The target was a phycobilisome protein from Paenibacillus, possibly a single domain of it. The site was a largely helical face, with a patch of alanines and a glutamine-bearing loop set among charged side chains. The binder was a 114-residue nanobody, numbered sequentially rather than by an antibody scheme. All structures and binding effects here came from computation, not measurement.

Target sequence: MSGQPDIRMYDAIIREVTDGIYEAYPELLDKYGESGKRKCIEDNEHHCRYLETSLALKDDKVFTDYALWLNNLLQQRGMSADHVIDNFERIAAAAQGRMPEEKQIRVAELLQSAIRSLRGDDQQSP

Starting nanobody: DVQLQESGGGLVQAGGSLRLSCAASGSVSNFLYMGWWRQAPGKEREFVARITSGGHTYLADSVKGRFTISIDSAENTLALQMNRLKPEDTAVYYCFAFYNGDYWGQGTQVTVSS

Backbone model:
Amino acid sequence: MSGQPDIRMYDAIIREVTDGIYEAYPELLDKYGESGKRKCIEDNEHHCRYLETSLALKDDKVFTDYALWLNNLLQQRGMSADHVIDNFERIAAAAQGRMPEEKQIRVAELLQSAIRSLRGDDQQSP
Amino acid sequence: DVQLQESGGGLVQAGGSLRLSCAASGSVSNFLYMGWWRQAPGKEREFVARITSGGHTYLADSVKGRFTISIDSAENTLALQMNRLKPEDTAVYYCFAFYNGDYWGQGTQVTVSS
């Protein structure tokens, strides 16, 4: 792993998010088994890496473009943005109290911005 | 800015129930997340429950199965239903919400007597 940010501080956040998703959608275990749960963890690790990269570069478009790219990929497979939005909301909520307050607020702001883009709330013309 | 005001605290015997409410000056449907923390005397604040704007909830292990968090859009409030209360639930309970930053209420005292 060359040059990627350390995201081990997100371990508890990712576990809460993954556990919550599978509690809300228990059919995912029946459908995809433990390998599906492992992929959910890996996907959330990717989300957190893009969050950290976006923060380090002070460029919100790093994360928001990633979110739009991910949504486009999922839509090509017949999946809606609702799952991505749900996942991001869970990350923001789970981060509260699990990192220094200033950073937690920046993470929440970034996720909120991505969610607005996924919902089309930011599609107003300039 | 958003203002949060808790209510519903009080004194209750162990095994009893209380319902806390948190009134918000902004619409509860516009928050990214809301929730409750509590602080017992001489202890740090601890997480109790959170709810996302999509309605998904997470509760601390110590209250899971006893507490329920919900949003009442008609009353524009966040609620915490607390059942089977124990003396260790005694604390000041604080509402929090994220809109364009984290906002906190001033807290409401819950005292559970044995």
């Amino acid at each position: 792993m060359s040059g990627q940010p350390d995201i081990r501080m997100y371990d508890a956040i990712i576990r809460e998010v993954t556990d919550g998703i599978y509690e809300a959608y228990p059919e995912l275990l029946d459908k995809y088994g433990e390998s599906g749960k492992r992929k959910c963890i890996e996907d959330n690790e990717h989300h957190c890496r893009y969050l950290e990269t976006s923060l380090a570069l002070k460029d919100d478009k790093v994360f928001t473009d990633y979110a739009l790219w991910l949504n486009n990929l999922l839509q090509q497979r017949g999946m809606s943005a609702d799952h991505v939005i749900d996942n991001f909301e869970r990350i923001a909520a789970a981060a509260q109290g699990r990192m220094p307050e200033e950073k937690q607020i920046r993470v929440a702001e970034l996720l909120q911005s991505a969610i607005r883009s996924l919902r089309g709330d930011d599609q107003q013309s300039p | 800015d958003v203002q949060l005001q808790e209510s519903g605290g009080g004194l209750v015997q162990a095994g009893g129930s209380l319902r806390l409410s948190c009134a918000a000056s902004g619409s509860v449907s516009n928050f990214l997340y809301m929730g409750w923390w509590r602080q017992a005397p001489g202890k740090e604040r601890e997480f109790v429950a959170r709810i996302t704007s999509g309605g998904h909830t997470y509760l601390a292990d110590s209250v899971k199965g006893r507490f329920t968090i919900s949003i009442d859009s008609a009353e524009n409030t966040l609620a915490l239903q607390m059942n089977r209360l124990k003396p260790e639930d005694t604390a000041v309970y604080y509402c929090f919400a994220f809109y364009n930053g984290d906002y906190w209420g001033q807290g409401t005292q819950v005292t559970v007597s044995s």

Each candidate was built on the incumbent, the best design up to that point, and compared with it. Below, mutated residues belong to the binder and their contact partners to the target.

## Candidate 1

The mutations were H to R at position 56, Y to F at 58 and D to W at 102. H56 had hydrogen-bonded to D86 and R90, Y58 lay against E16, and D102 sat near the like-charged E101. With these changes, the predicted association deteriorated sharply, and no reliable pose emerged. Arginine may have been repelled by the target's R90.

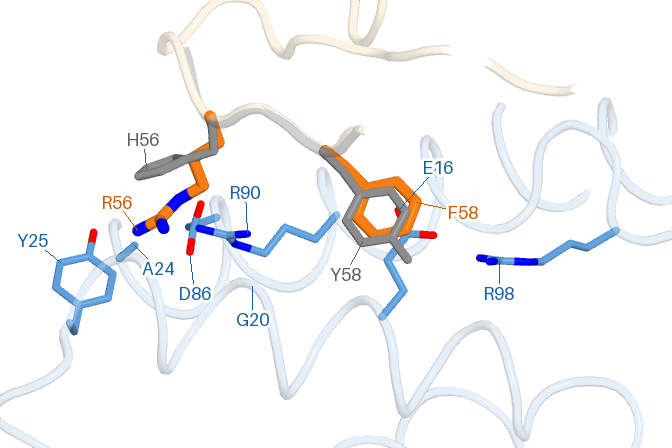
H56R and Y58F laid onto the earlier pose near target E16, D86 and R90, with old side chains gray, new ones orange and target residues blue. In every panel, a dashed line is a polar contact in that particular model; the discussion ignores those that don't recur across predictions.

## Candidate 2

F became N at position 31, Y became H at 99, and D became F at 102. F31 had no steady partner, the Y99 backbone bonded to Q112, and D102 faced E101. Predicted binding strength was far lower than the incumbent's, with no dependable placement. Removing the acid at 102 was evidently not enough in this combination.

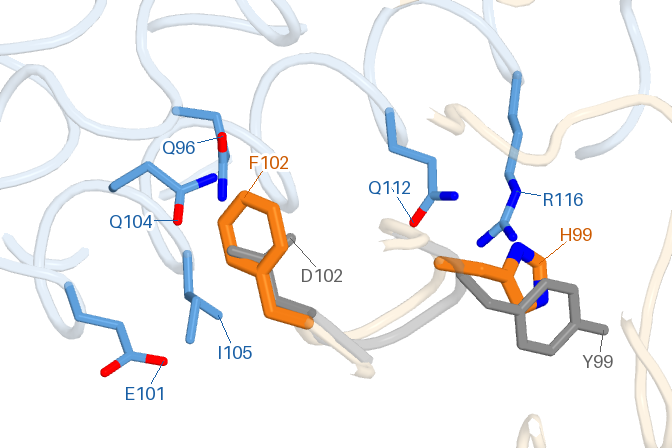
D102F and Y99H laid onto the earlier pose near target E101, Q104 and Q112.

## Candidate 3

This candidate carried Y to F at position 33, Y to N at 58 and D to N at 102. Y33 had rested on A92 and A93 and hydrogen-bonded to Q104, Y58 touched E16, and D102 lay near E101. Taking these on improved predicted binding, and all three were carried forward.

F33 gave up the Q104 bond, kept the alanines and reached Q96, which the binder's W37 no longer leaned on. N58 still touched E16, and N102 hydrogen-bonded to E101 and Q104. Replacing a repelled acid with a similarly sized amide that can donate hydrogen bonds plausibly helped, though no mutation was tested alone.

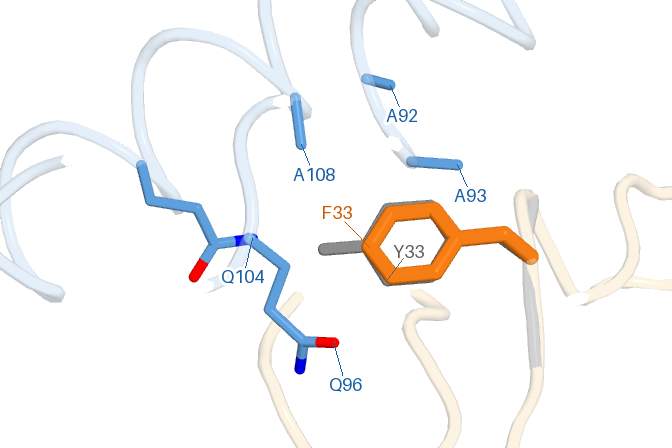
Y33F beside target A92, A93, Q96 and Q104.

## Candidate 4

The changes were L to G at position 32, F to L at 33 and F to L at 96. L32 had covered A92 and A108, F33 covered A92, A93 and Q96, and F96 also met Q96. As a result, much predicted affinity was lost, and the pose became uncertain. Smaller side chains probably left the alanine patch poorly covered.

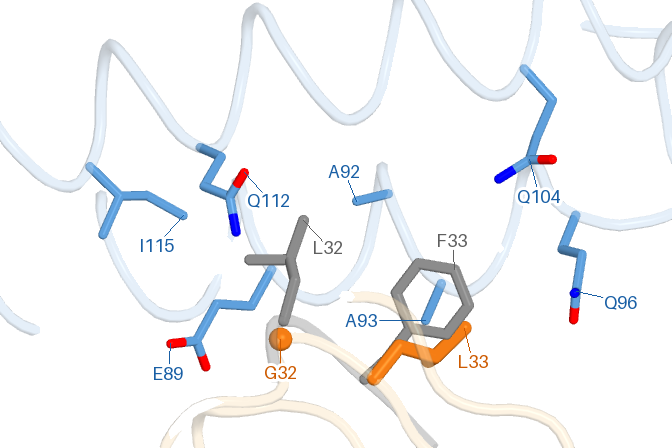
F33L and L32G laid onto the earlier pose near target A92, A93 and Q96.

## Candidate 5

Here L became S at position 32, N became T at 58, and Y became L at 99. The old residues touched A92 and A108, E16, and Q112, respectively. This combination appeared to impair modeled binding severely, leaving no trustworthy pose. A small polar serine may have been a poor partner for the alanines' methyl groups.

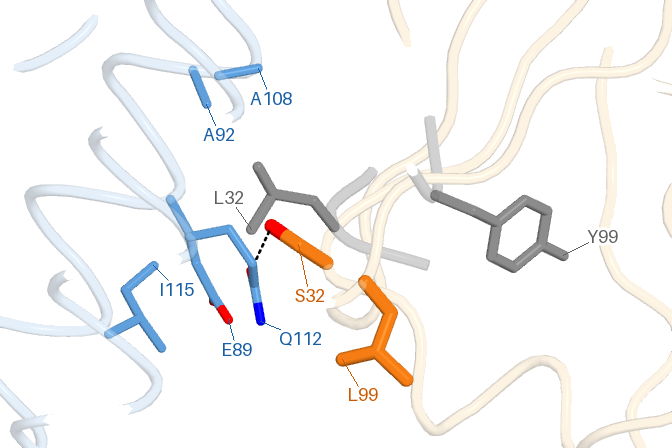
L32S and Y99L with target A92, A108 and Q112.

## Candidate 6

The mutations were T to E at position 52, F to W at 98 and N to F at 102. T52 had touched E89, F98 lay on I105 and A108, and N102 bonded to E101 and Q104. With these, the predicted association weakened greatly and no clear pose formed. Glutamate likely repelled the target's E89, and phenylalanine could not supply the amide's hydrogen bonds.

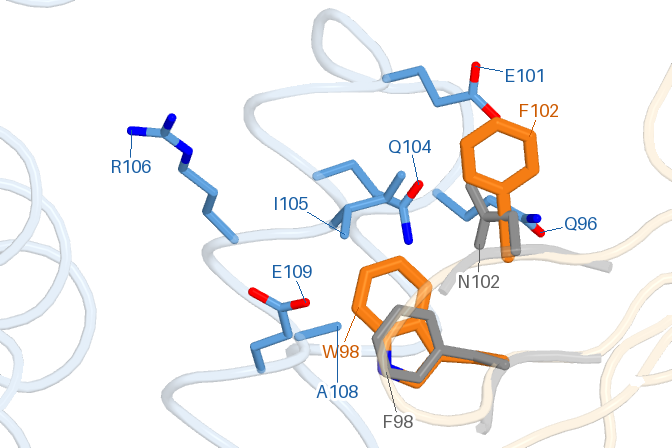
F98W and N102F laid onto the earlier pose near target E101, Q104, I105 and A108.

## Candidate 7

F became W at position 33, R became M at 50, and F became Q at 96. F33 had covered A92, A93 and Q96, and F96 touched Q96. R50 formed a salt bridge with E16, bonded to the A93 backbone and lay along A93 and A94, near the like-charged R98. Computed binding strength fell far below the incumbent's, without a credible pose. Methionine lacked arginine's charge, and tryptophan may have crowded the alanines.

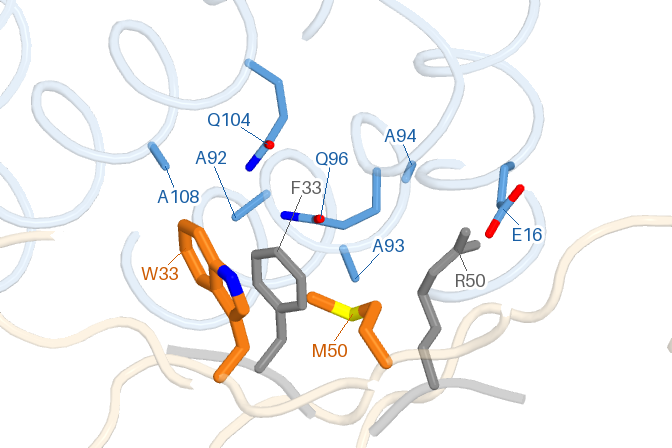
R50M and F33W with target E16, A92, A93 and Q96.

## Candidate 8

This candidate combined L to I at position 32, F to L at 33 and S to E at 53. L32 and F33 had shared the patch around A92, while S53 hydrogen-bonded to E89. Adopting them brought a large predicted loss of binding, and the placement was unresolved. Another acid facing the target's E89 was a likely liability.

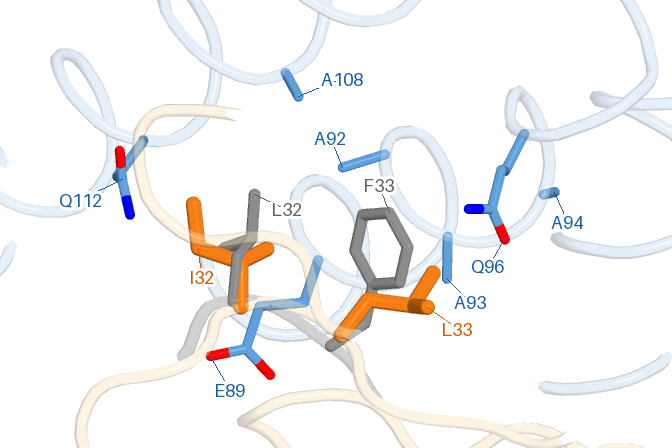
L32I and F33L laid onto the earlier pose near target A92, A93 and A108.

## Candidate 9

The changes were F to S at position 33, Y to W at 99 and N to I at 102. F33 had covered A92, A93 and Q96, the Y99 backbone bonded to Q112, and N102 bonded to E101 and Q104. As a result, predicted affinity dropped steeply, with no settled pose. Losing both the ring and the amide may have weakened separate parts of the interface at once.

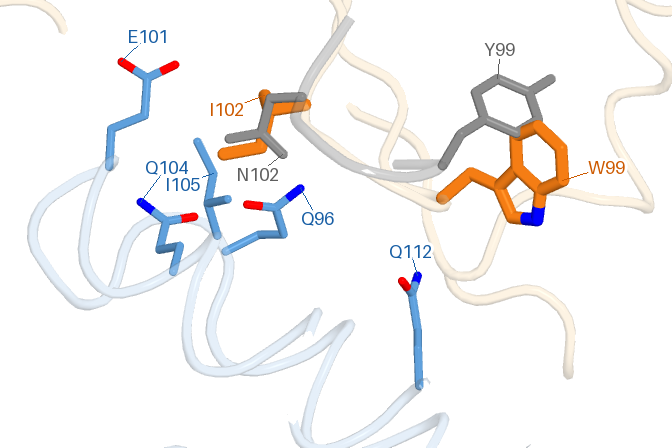
N102I and Y99W with target E101, Q104 and Q112.

## Candidate 10

F returned to Y at position 33, H became Y at 56, and N returned to D at 102. F33 had lain on A92, A93 and Q96, H56 touched Y25 and bonded to D86 and R90, and N102 bonded to E101 and Q104. The set appeared to impair modeled binding heavily and gave no reliable pose. The starting design had accommodated both restored residues, so suspicion fell on the bulkier tyrosine at 56, though it was not isolated.

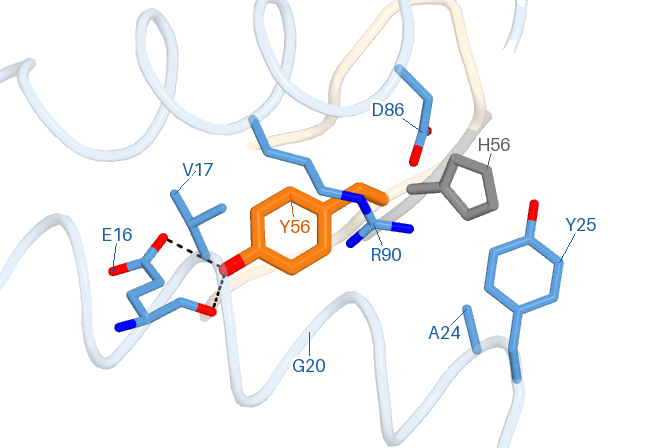
H56Y among target Y25, D86 and R90.

## Candidate 11

The mutations were L to D at position 32, T to V at 52 and F to L at 96. L32 had touched A92 and A108, T52 touched E89, and F96 touched Q96. With these, the computed association deteriorated badly, and the binder could not be placed with confidence. Burying a charge against the target's alanines would probably be costly.

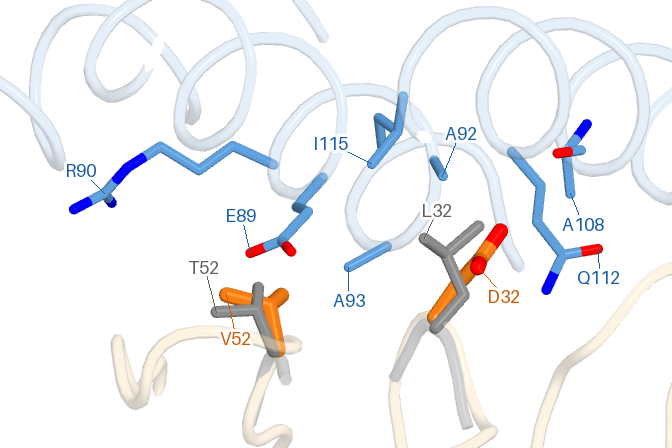
L32D and T52V laid onto the earlier pose near target E89, A92 and A108.

## Candidate 12

L became I at position 32, F became Y at 33, and R became K at 50. L32 and F33 had covered the alanine patch, and R50 engaged E16, A93 and A94. Predicted binding strength was far below the incumbent's, and the pose was uncertain. The earlier contacts did not readily explain so large a fall from such conservative changes.

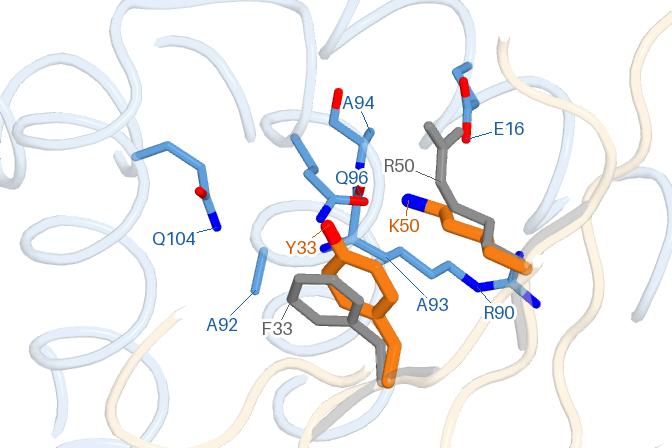
R50K and F33Y laid onto the earlier pose near target E16, A93 and Q104.

## Candidate 13

This candidate carried F to V at position 33, H to E at 56 and F to G at 98. F33 had met A92, A93 and Q96, H56 met Y25, D86 and R90, and F98 met I105 and A108. Taking them on caused a major predicted loss of binding, with no convincing pose. Removing both phenyl rings likely sacrificed nonpolar contact, and glutamate may have been repelled by the target's D86.

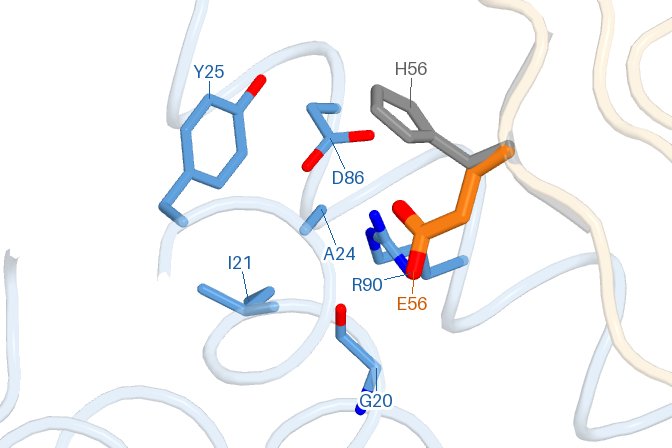
H56E laid onto the earlier pose near target Y25, D86 and R90.

## Candidate 14

The changes were G to S at position 54, F to Y at 96 and G to S at 101. The G54 backbone had bonded to E89, F96 lay against Q96, and G101 grazed I105. As a result, much predicted affinity was gained, and this became the incumbent.

S54 kept the backbone bond and added a side-chain hydrogen bond to E89. Y96 stayed against Q96, S101 still only grazed I105, and the binder's W37 settled back against Q96. A small hydroxyl donor suits a carboxylate, making S54 a plausible contributor, but the three mutations were not separated.

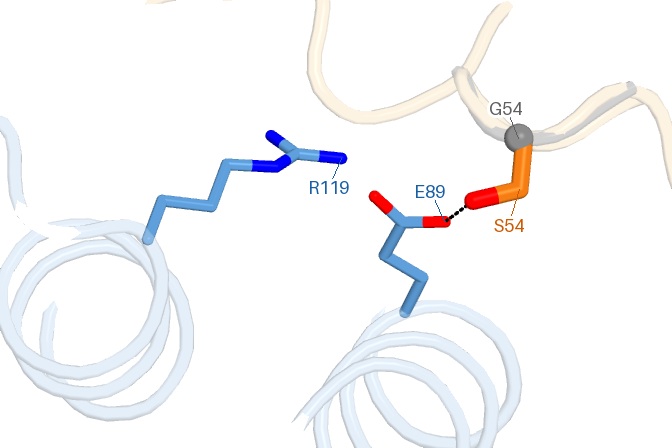
G54S beside target E89 and R119.

## Candidate 15

S became T at position 53, L at 54 and F at 101. S53 and S54 had hydrogen-bonded to E89, while S101 brushed I105. The combination appeared to impair modeled binding greatly, and no dependable pose remained. Leucine probably put nonpolar bulk where the target's E89 had enjoyed a hydroxyl partner.

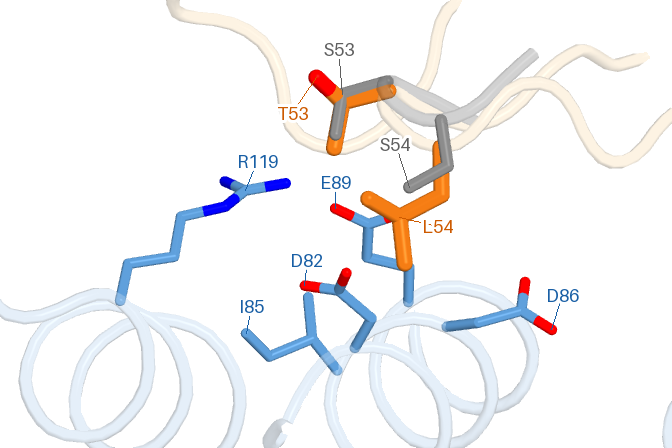
S54L and S53T laid onto the earlier pose near target D86, E89 and R119.

## Candidate 16

The mutations were F to P at position 33, T to L at 52 and F to L at 98. F33 had covered A92, A93 and Q96, T52 touched E89 and R90, and F98 lay on I105 and A108. With these, the predicted association worsened sharply.

P33 touched E89 instead, L52 kept only R90, and L98 shifted onto A92, A93 and Q96 while retaining A108. The binder's S53 and S54 gained bonds, including to R119 and D86, but its L32 left A92 and its W37 lost the Q96 bond and G97 contact. The new polar contacts apparently could not repay a disrupted center.

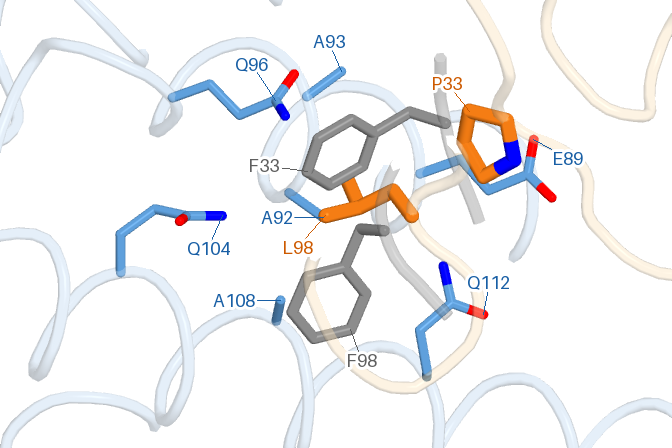
F98L and F33P with target E89, A92, A93, Q96 and A108.

## Candidate 17

Y became I at position 96, Y became S at 99, and N became Y at 100. Y96 had rested on Q96, the Y99 backbone bonded to Q112, and N100 skimmed I105, E109 and Q112. Predicted binding strength was much lower than the incumbent's, with no reliable placement. Losing the ring at 96 or reshaping CDR3 may have been responsible.

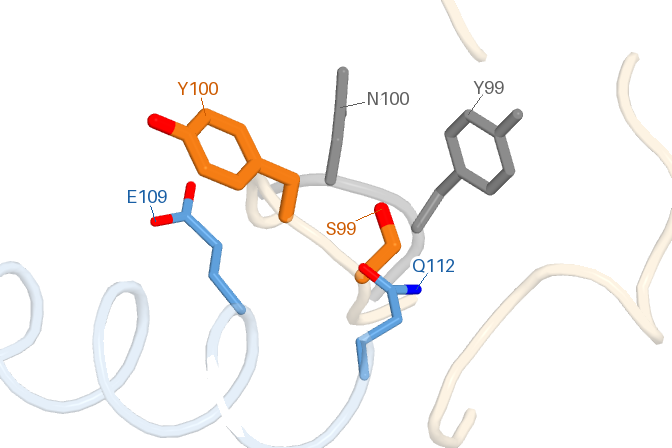
N100Y and Y99S laid onto the earlier pose near target E109 and Q112.

## Candidate 18

This candidate combined R to Y at position 50, T to I at 52 and F to L at 98. R50 had paired with E16 and bonded to the A93 and Q96 backbones, T52 touched E89 and R90, and F98 touched I105 and A108. Adopting them produced a large predicted loss of binding.

The nanobody took a different pose. Its Y50 met L57, D59 and V62, its I52 met D65, and its L98 met the target's R49 and Y50. Too little chemistry suited to the original site may have remained.

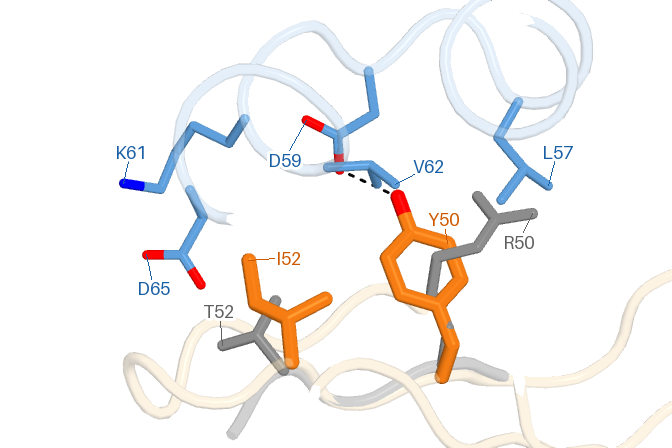
R50Y and T52I near target L57, D59, V62 and D65, with the old binder laid onto the new pose.

## Candidate 19

The changes were R to S at position 50, N to K at 58 and S to W at 101. R50 had engaged E16, A93, A94 and Q96, N58 touched E16, and S101 brushed I105. As a result, predicted affinity was lost, though less drastically than in the other setbacks.

S50 only grazed A93, and K58 touched E16 without forming a salt bridge. W101 and the binder's N102 lay against I105, while its W37 and S53 lost their bonds to Q96 and E89. The added packing apparently did not replace arginine's reach and the missing hydrogen bonds.

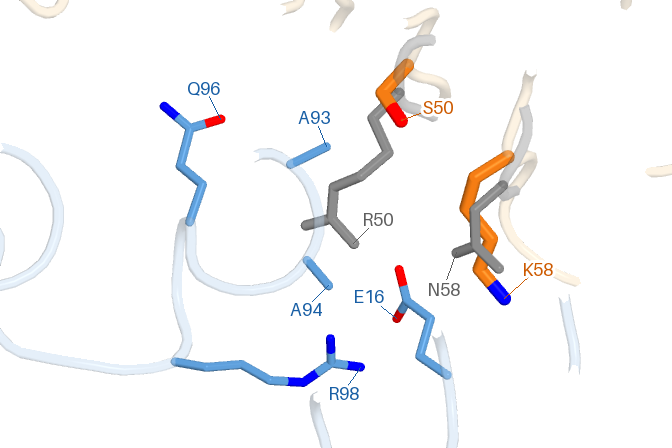
R50S and N58K with target E16, A93, A94 and Q96.

## The resulting design

Candidate 14 was the best overall, with a confidently modeled interface and far better predicted binding than the start. It carried Y33F, G54S, Y58N, F96Y, G101S and D102N.

Final nanobody: DVQLQESGGGLVQAGGSLRLSCAASGSVSNFLFMGWWRQAPGKEREFVARITSSGHTNLADSVKGRFTISIDSAENTLALQMNRLKPEDTAVYYCYAFYNSNYWGQGTQVTVSS

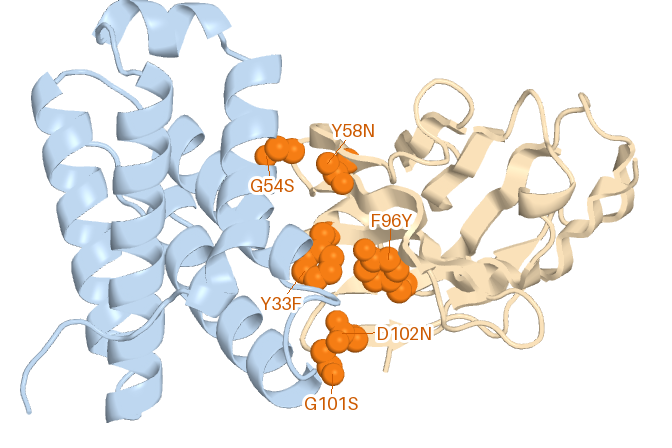
The final complex, with the target pale blue, the binder pale orange and side chains that differ from the start as orange spheres.

## What the predictions favored

Mutations always came in threes, so these preferences were inferred. At the center, the predictions favored nonpolar cover for the target's A92, A93, I105 and A108, supplied by the binder's L32, F33 and F98. The target's Q96 suited aromatic neighbors, the binder's W37 and Y96.

Around that center, they favored well-matched polar partners. These were binder R50 for target E16 and the A93 and Q96 backbones, small hydroxyl residues at binder 52 to 54 for E89, binder H56 for D86 and R90, and a neutral amide at binder 102 for E101 and Q104. The binder's Y99 held Q112 through its backbone.

The predictions disfavored combinations that placed acids opposite the target's D86, E89 or E101, shrank or charged the nonpolar center, replaced binder R50, or put large nonpolar side chains in place of hydrogen-bonding ones.